Engineer: The target is an HTH arsR-type domain-containing protein: MRALASGVRLRIIRLTHATALTNKELAQRLGRDPATTLHHVRKLVDAGFLRPEPARRGTRGAKEIPYRSTGLSWRLDTGHEPDVDEALLEAFLAEVAEAGVRNVEQWRLVAQVPSERREEFRRRLQDLLEEFADEPIDADADRTAVYVALYPGS

The starting minibinder is: HETFDELLEKNPKYYNYLEDFNNIFYDRFKEASGGDPKLLKKFDKMFLRVAWRIVAEDEDLDFDERFHKVFGILEKEFAKFKKRVLQ

In silico complex, binder last:
């Protein structure tokens, strides 16, 4: 799980979900140094969250290695690990900054219901999110990111 | 002399490391050298020589130790190379 305790690494997994990307392309997308990016990529590969695809030949004959997420990170039934939880929030905030807050649809509510009703809501929400995440990839479609947080209301 | 591809084929432990590092340092040198083909050829020779050394000095290291050792060697050799050929 330590491999997922970085907002940059979670973003890499997201970027490589539908499309395999090379280290250079990832560094460009992240606005980060390629060597620093490679350290993240190699940690994710070592942990099984990324898989290298067959190399393709670059313009000078050198091989370029595309990396694709394995799907492991969104299928984990992980407990709440503080480092991973913080990294998820960090990734979300970075993505909001890129999209611009005016382009983010937000809903806000506080419910005060019996725990049975809260558990029913949680189950239905999880089912809906999994259904949406499991839709076949359409390479021509715009990408939609979803972040959902349930927390104690004050 | 072995080519870079042949070195990597015989040493799969280093394949994904050295391919990506080769591309990283090549791009840095292409920018610094203005893309001069003669200098880029010298870069390819230097990188292959350093890659041979890295493989020959192989150790049973964990992932982070090996990454930092390989990157460290490449960074030092690249700096020396750049100073010699670009003045």
């Amino acid at each position: 799980m330590r491999a997922l305790a970085s907002g940059v690494r979670l973003r890499i997994i997201r970027l490589t979900h539908a499309t395999a990307l090379t280290n250079k392309e990832l560094a460009q997308r992240l606005g980060r140094d390629p060597a620093t990016t490679l350290h993240h990529v190699r940690k994710l590969v070592d942990a099984g969250f990324l898989r290298p695809e067959p190399a393709r030949r670059g313009t000078r004959g050198a091989k370029e290695i595309p990396y694709r997420s394995t799907g492991l990170s969104w299928r984990l039934d992980t407990g709440h690990e503080p480092d991973v939880d913080e990294a998820l929030l960090e990734a979300f905030l970075a993505e909001v900054a890129e999209a611009g807050v005016r382009n983010v649809e937000q809903w806000r509510l506080v419910a005060q219901v019996p725990s049975e009703r809260r558990e029913e809501f949680r189950r239905r929400l999880q089912d809906l999110l999994e259904e949406f995440a499991d839709e076949p990839i359409d390479a021509d479609a715009d990408r939609t990111a979803v972040y959902v947080a349930l927390y104690p209301g004050s | 002399h072995e080519t870079f591809d042949e070195l990597l084929e015989k040493n799969p432990k280093y394949y994904n490391y050295l391919e990506d590092f080769n591309n990283i340092f090549y791009d840095r040198f292409k920018e610094a050298s203005g893309g001069d083909p003669k200098l880029l050829k010298k870069f390819d020779k230097m990188f292959l020589r350093v890659a041979w050394r890295i493989v020959a000095e192989d150790e049973d290291l964990d992932f982070d130790e090996r990454f930092h050792k390989v990157f460290g060697i490449l960074e030092k050799e690249f700096a020396k190379f750049k100073k010699r050929v670009l003045q």

Analyst: All structures and binding effects here are computed rather than measured.

Engineer: Binder E19, in helix 2, rests against target K63 and I65. How does E19G change affinity for the target?

Analyst: Probably leaves it unchanged, so the starting design remains the current lead. Glycine keeps no steady contact with the target, which suggests the glutamate's contacts add little overall.

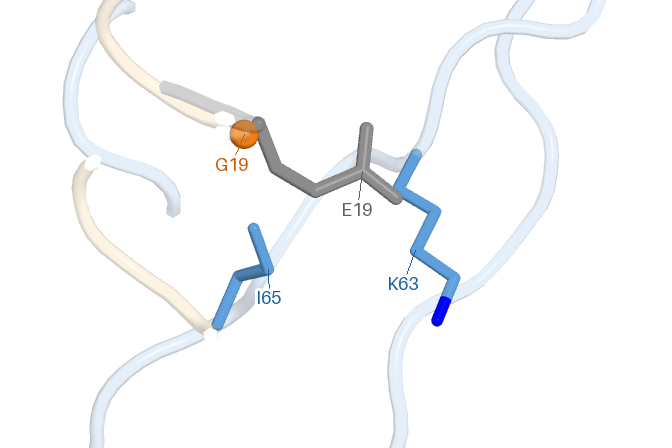
E19G near target K63 and I65, with the old side chain in gray, the new residue in orange and target residues in blue. These views use one predicted model apiece and draw its polar contacts as dashes; the discussion ignores those that don't recur across predictions.

Engineer: In helix 2, binder N23 hydrogen-bonds to the backbone of target K63, and binder D27 forms a salt bridge with target K24. Would N23Y+D27E disrupt binding?

Analyst: Yes, predicted binding is severely disrupted. The candidate cannot be placed reliably on the target. Tyrosine may be too bulky to keep the backbone bond, and the longer glutamate may misalign the salt bridge, but their effects can't be separated.

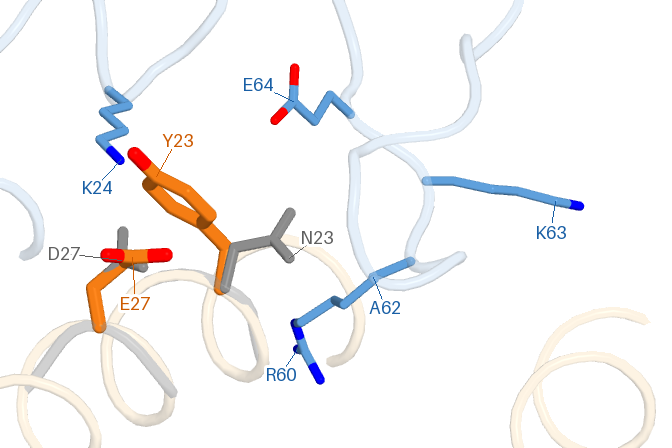
N23Y+D27E overlaid on the earlier design's pose, with target K24, R60 and K63.

Engineer: Consider I24W, where the binder's helix 2 isoleucine nestles against target P34 and L38. Does it raise, lower, or preserve binding?

Analyst: Lowers it sharply, in the predictions. No dependable binding arrangement emerges. A likely explanation is that this nonpolar patch has room for isoleucine but not for tryptophan's large double ring.

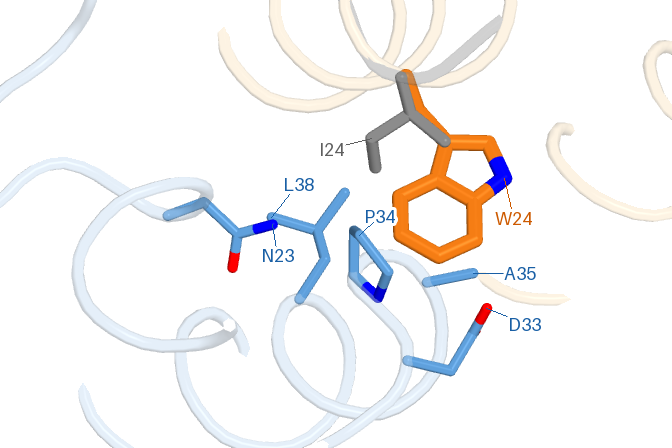
I24W overlaid on the earlier design's pose, with target P34, A35 and L38.

Engineer: Binder R28, in helix 2, makes a salt bridge with target D33, while binder H68, in helix 4, only grazes target H39. Would you expect R28Y+H68Y to help this binder engage the target?

Analyst: No, it is expected to hinder engagement. The placement is too uncertain to describe new contacts. Neutral tyrosine cannot replace arginine's charge pairing, which is a plausible cause, though H68Y may contribute.

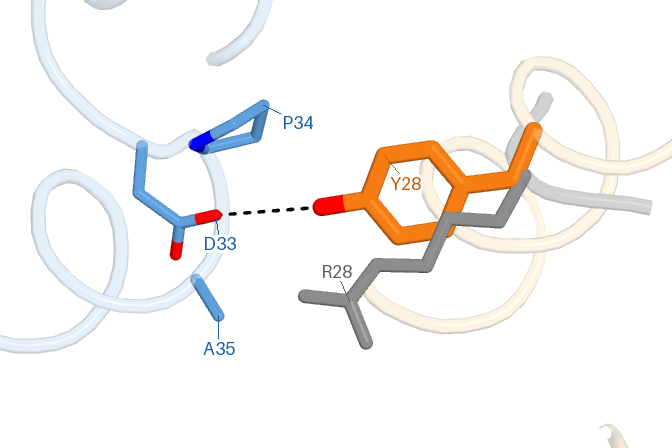
R28Y beside target D33, P34 and A35.

Engineer: Binder F63, in helix 4, lies against target R42, K43 and D46. Quick question: does F63E make it bind better?

Analyst: Yes, predicted binding goes up, and this candidate becomes the current lead. Binder E63 still touches target R42 and D46, and now forms a salt bridge with that arginine. An acid probably suits this charged patch better than a nonpolar ring, enough to outweigh the like charge of target D46 nearby.

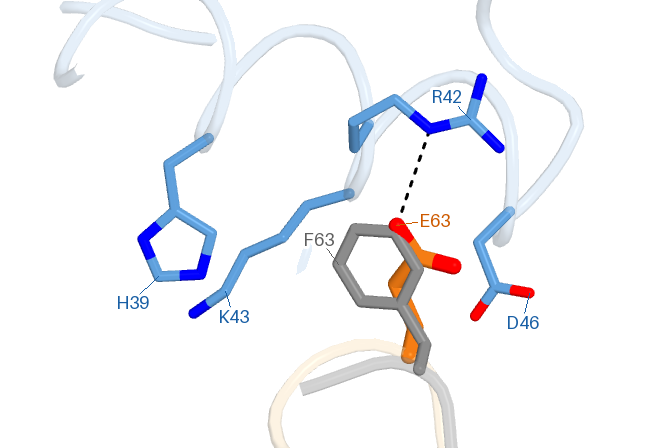
F63E with target R42, K43 and D46.

Engineer: Binder D44, in helix 3, forms a salt bridge with target R60, and binder F67, in helix 4, sits against target L38 and H39. I need a binder at least as good as the current lead. Does D44W+F67N clear that bar?

Analyst: No, it is predicted to fall far short, and there is no reliable bound structure. The pair removes a charge partner and swaps an interface ring for a small polar group. Either loss could be responsible.

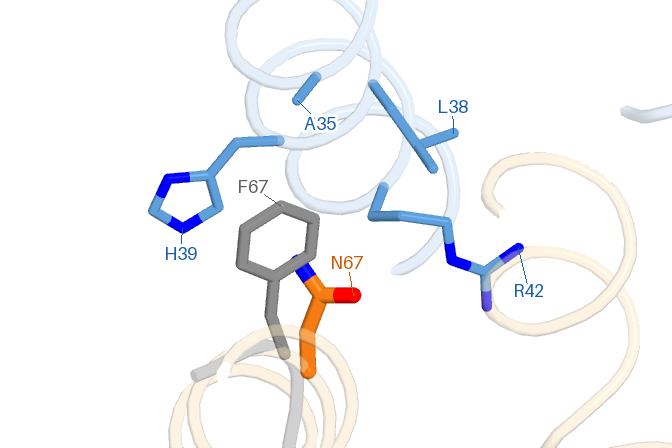
F67N overlaid on the earlier design's pose, with target L38, H39 and R42.

Engineer: Binder N22, in helix 2, hydrogen-bonds to target R60, and binder E63 pairs with target R42, close to target D46. How does N22Q+E63K change affinity?

Analyst: Probably lowers it a great deal, by the predictions. The glutamine only brushes target R60. The new lysine touches target D46, but the salt bridge is gone, and a new contact between binder F67 and target R42 doesn't compensate. Both the lost hydrogen bond and a positive charge near target R42 and K43 could hurt.

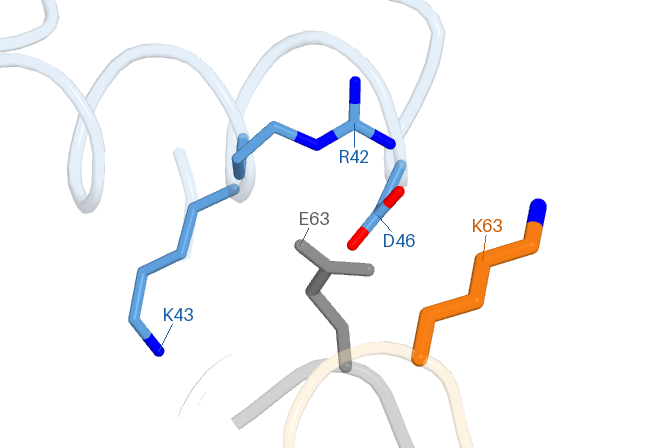
E63K with target R42, K43 and D46.

Engineer: Back to binder R28 and its salt bridge with target D33. Would R28L alone disrupt binding?

Analyst: Yes, modelled binding is badly disrupted, and the candidate has no trustworthy position on the target. Both candidates that put an uncharged residue here lose ground, suggesting that a positive charge facing target D33 matters.

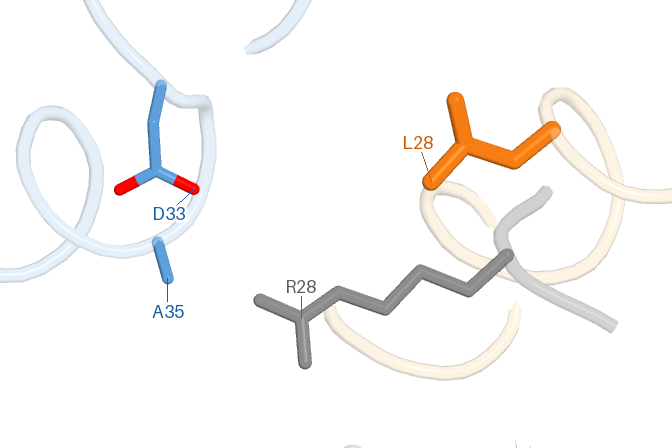
R28L near target D33 and A35.

Engineer: Binder D20, in helix 2, touches target L38 and hydrogen-bonds to target Y67, while binder D27 pairs with target K24. Consider D20S+D27P. Does it raise, lower, or preserve binding?

Analyst: Lowers it steeply, as computed, leaving the bound arrangement uncertain. Serine may be too short to reach the tyrosine, while proline removes a charge and tends to break helices. Neither replacement can be blamed alone.

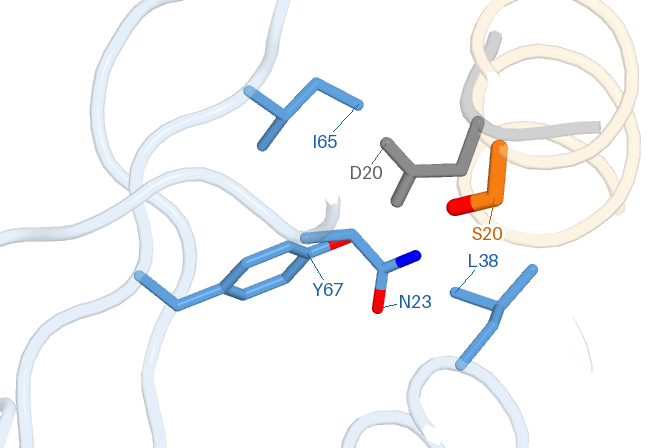
D20S overlaid on the earlier design's pose, with target L38, I65 and Y67.

Engineer: In helix 2, binder Y15 leans on target I65, and binder Y17 on target R42. Would you expect Y15E+Y17L to help engagement?

Analyst: Yes, it is predicted to help, and both replacements join F63E in the current lead. Binder L17 keeps the contact with target R42, while binder E15 only skims target K63. Elsewhere, binder D5 gains a salt bridge with target R57, and binder F67 and H68 settle against target R42 and H39, respectively. Binder E63 fits less closely against target R42 but keeps its salt bridge, and is no longer near the like charge of target D46. The benefit may come from this broader adjustment, and can't be assigned to either replacement.

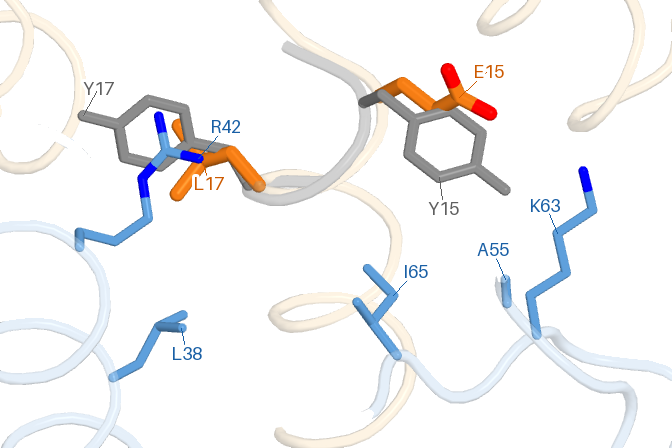
Y15E+Y17L with target R42, K63 and I65.

Engineer: Binder E19 touches target K63 and I65, and binder F21, also in helix 2, meets target L38. Does E19D+F21Y make it bind better?

Analyst: No, it is predicted to bind far worse, with no dependable fit. Aspartate is less favorable in a helix than glutamate, and tyrosine could push a polar hydroxyl into nonpolar surroundings. Both explanations are tentative.

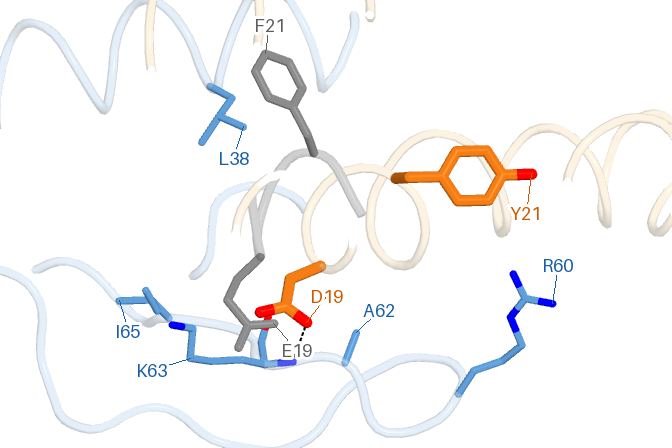
E19D+F21Y with target L38, K63 and I65.

Engineer: Take that same binder glutamate, beside target K63 and I65. I need something at least as good as the current lead. Does E19I clear that bar?

Analyst: Yes, and it surpasses it in predicted binding, so E19I is carried forward. Isoleucine keeps both contacts and adds target E64. Its branched, nonpolar side chain probably fits target I65 and the neighboring carbon chains better. That would also explain why the glutamate could be removed at little cost.

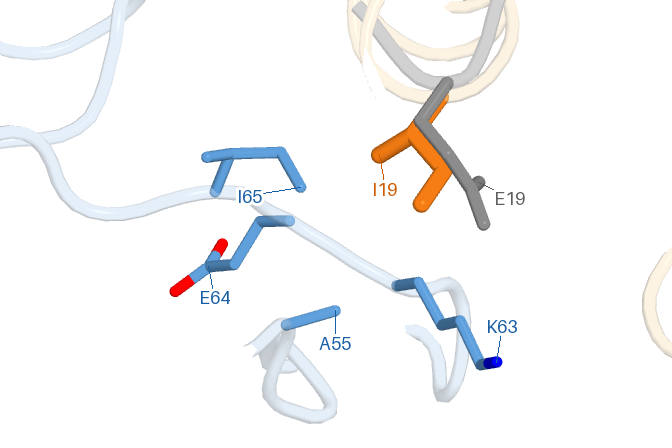
E19I with target K63, E64 and I65.

Engineer: Binder D64, in helix 4, hydrogen-bonds to target H39 and forms a salt bridge with target K43. How does D64E change affinity?

Analyst: Predicted affinity is about the same, so the current lead keeps its aspartate. Glutamate retains the hydrogen bond and lies more closely against target H39, but loses the salt bridge. The gain and loss may roughly cancel.

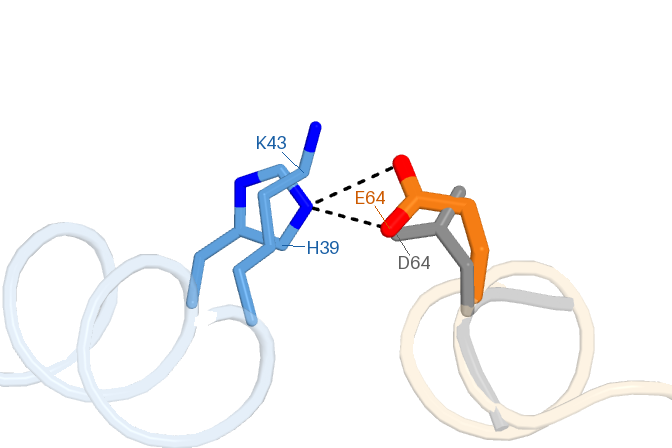
D64E with target H39 and K43.

Engineer: In the current lead, binder H68 makes only glancing contact with target H39. Would H68S disrupt binding?

Analyst: No, modelled binding looks undisturbed, and the current lead stays as it is. Serine has no consistent target contact, so the histidine probably contributes little.

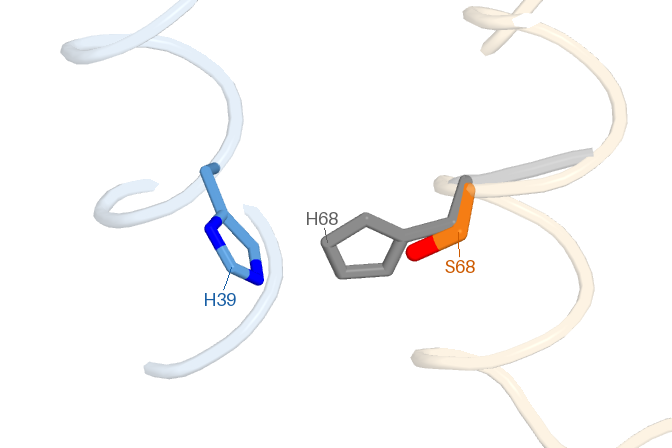
H68S near target H39.

Engineer: Binder I19 lies along target K63, E64 and I65, and binder F21 touches target L38. Consider I19W+F21Y. Does it raise, lower, or preserve binding?

Analyst: Lowers it, according to the predictions. Tryptophan contacts target A62 and K63, giving up target E64 and I65, while tyrosine still meets target L38. Binder E15 gains a salt bridge with target K63, but binder D64 loses its hydrogen bond to target H39. Tryptophan may fit less well than isoleucine, although both candidates carrying F21Y decline, so the hydroxyl is also suspect.

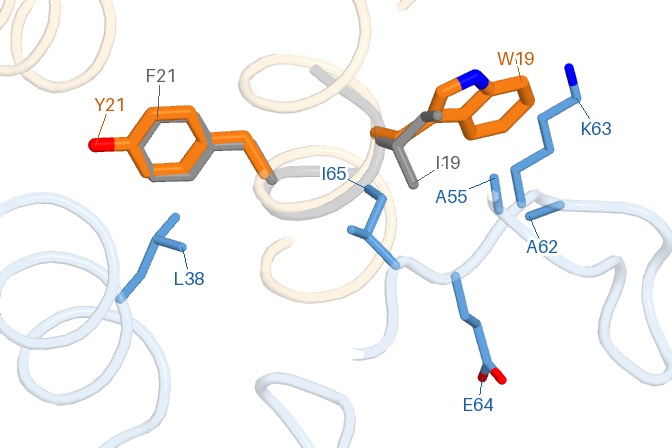
I19W+F21Y with target L38, A62, K63, E64 and I65.

Engineer: Which candidate is best overall?

Analyst: The one carrying Y15E+Y17L+E19I+F63E. It ranks far above the start in predicted binding, and its interface is modelled with confidence. Its sequence is: HETFDELLEKNPKYENLLIDFNNIFYDRFKEASGGDPKLLKKFDKMFLRVAWRIVAEDEDLDEDERFHKVFGILEKEFAKFKKRVLQ

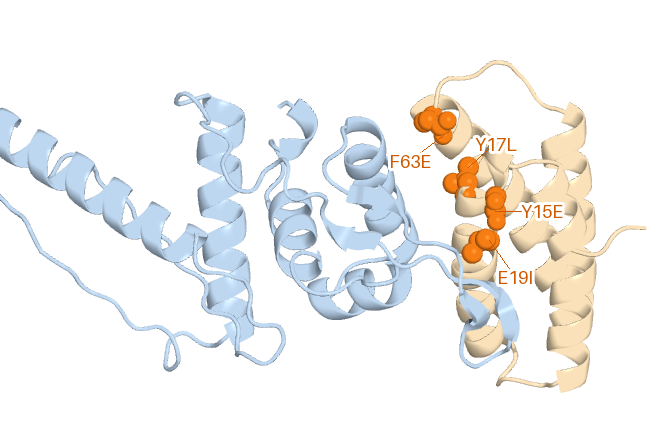
The final complex, with the target in pale blue, the binder in pale orange and side chains that differ from the start as orange spheres.

Engineer: What does this target want from a binder?

Analyst: The predictions favor a nonpolar center on helices 2 and 4, with binder F21, I24, F67 and F71 covering target P34, A35 and L38. Beside it, they favor isoleucine at binder position 19, against target K63, E64 and I65, and binder E15 and L17 as a pair.

Around that center they favor complementary charges, most clearly binder R28 facing target D33 and binder E63 facing target R42. Binder D5 and D27 add salt bridges, and binder D20, N22 and N23 supply hydrogen bonds from short polar side chains, though their individual importance is unresolved. Binder position 64 accepts either acid, and position 68 tolerates serine.

The predictions argue against a bulky ring at binder position 24 and losing the positive charge at 28. Less certainly, because the evidence comes from paired replacements, they disfavor large rings at 19 and 23, tyrosine at 21, proline in helix 2, lysine at 63 and a small polar residue at 67.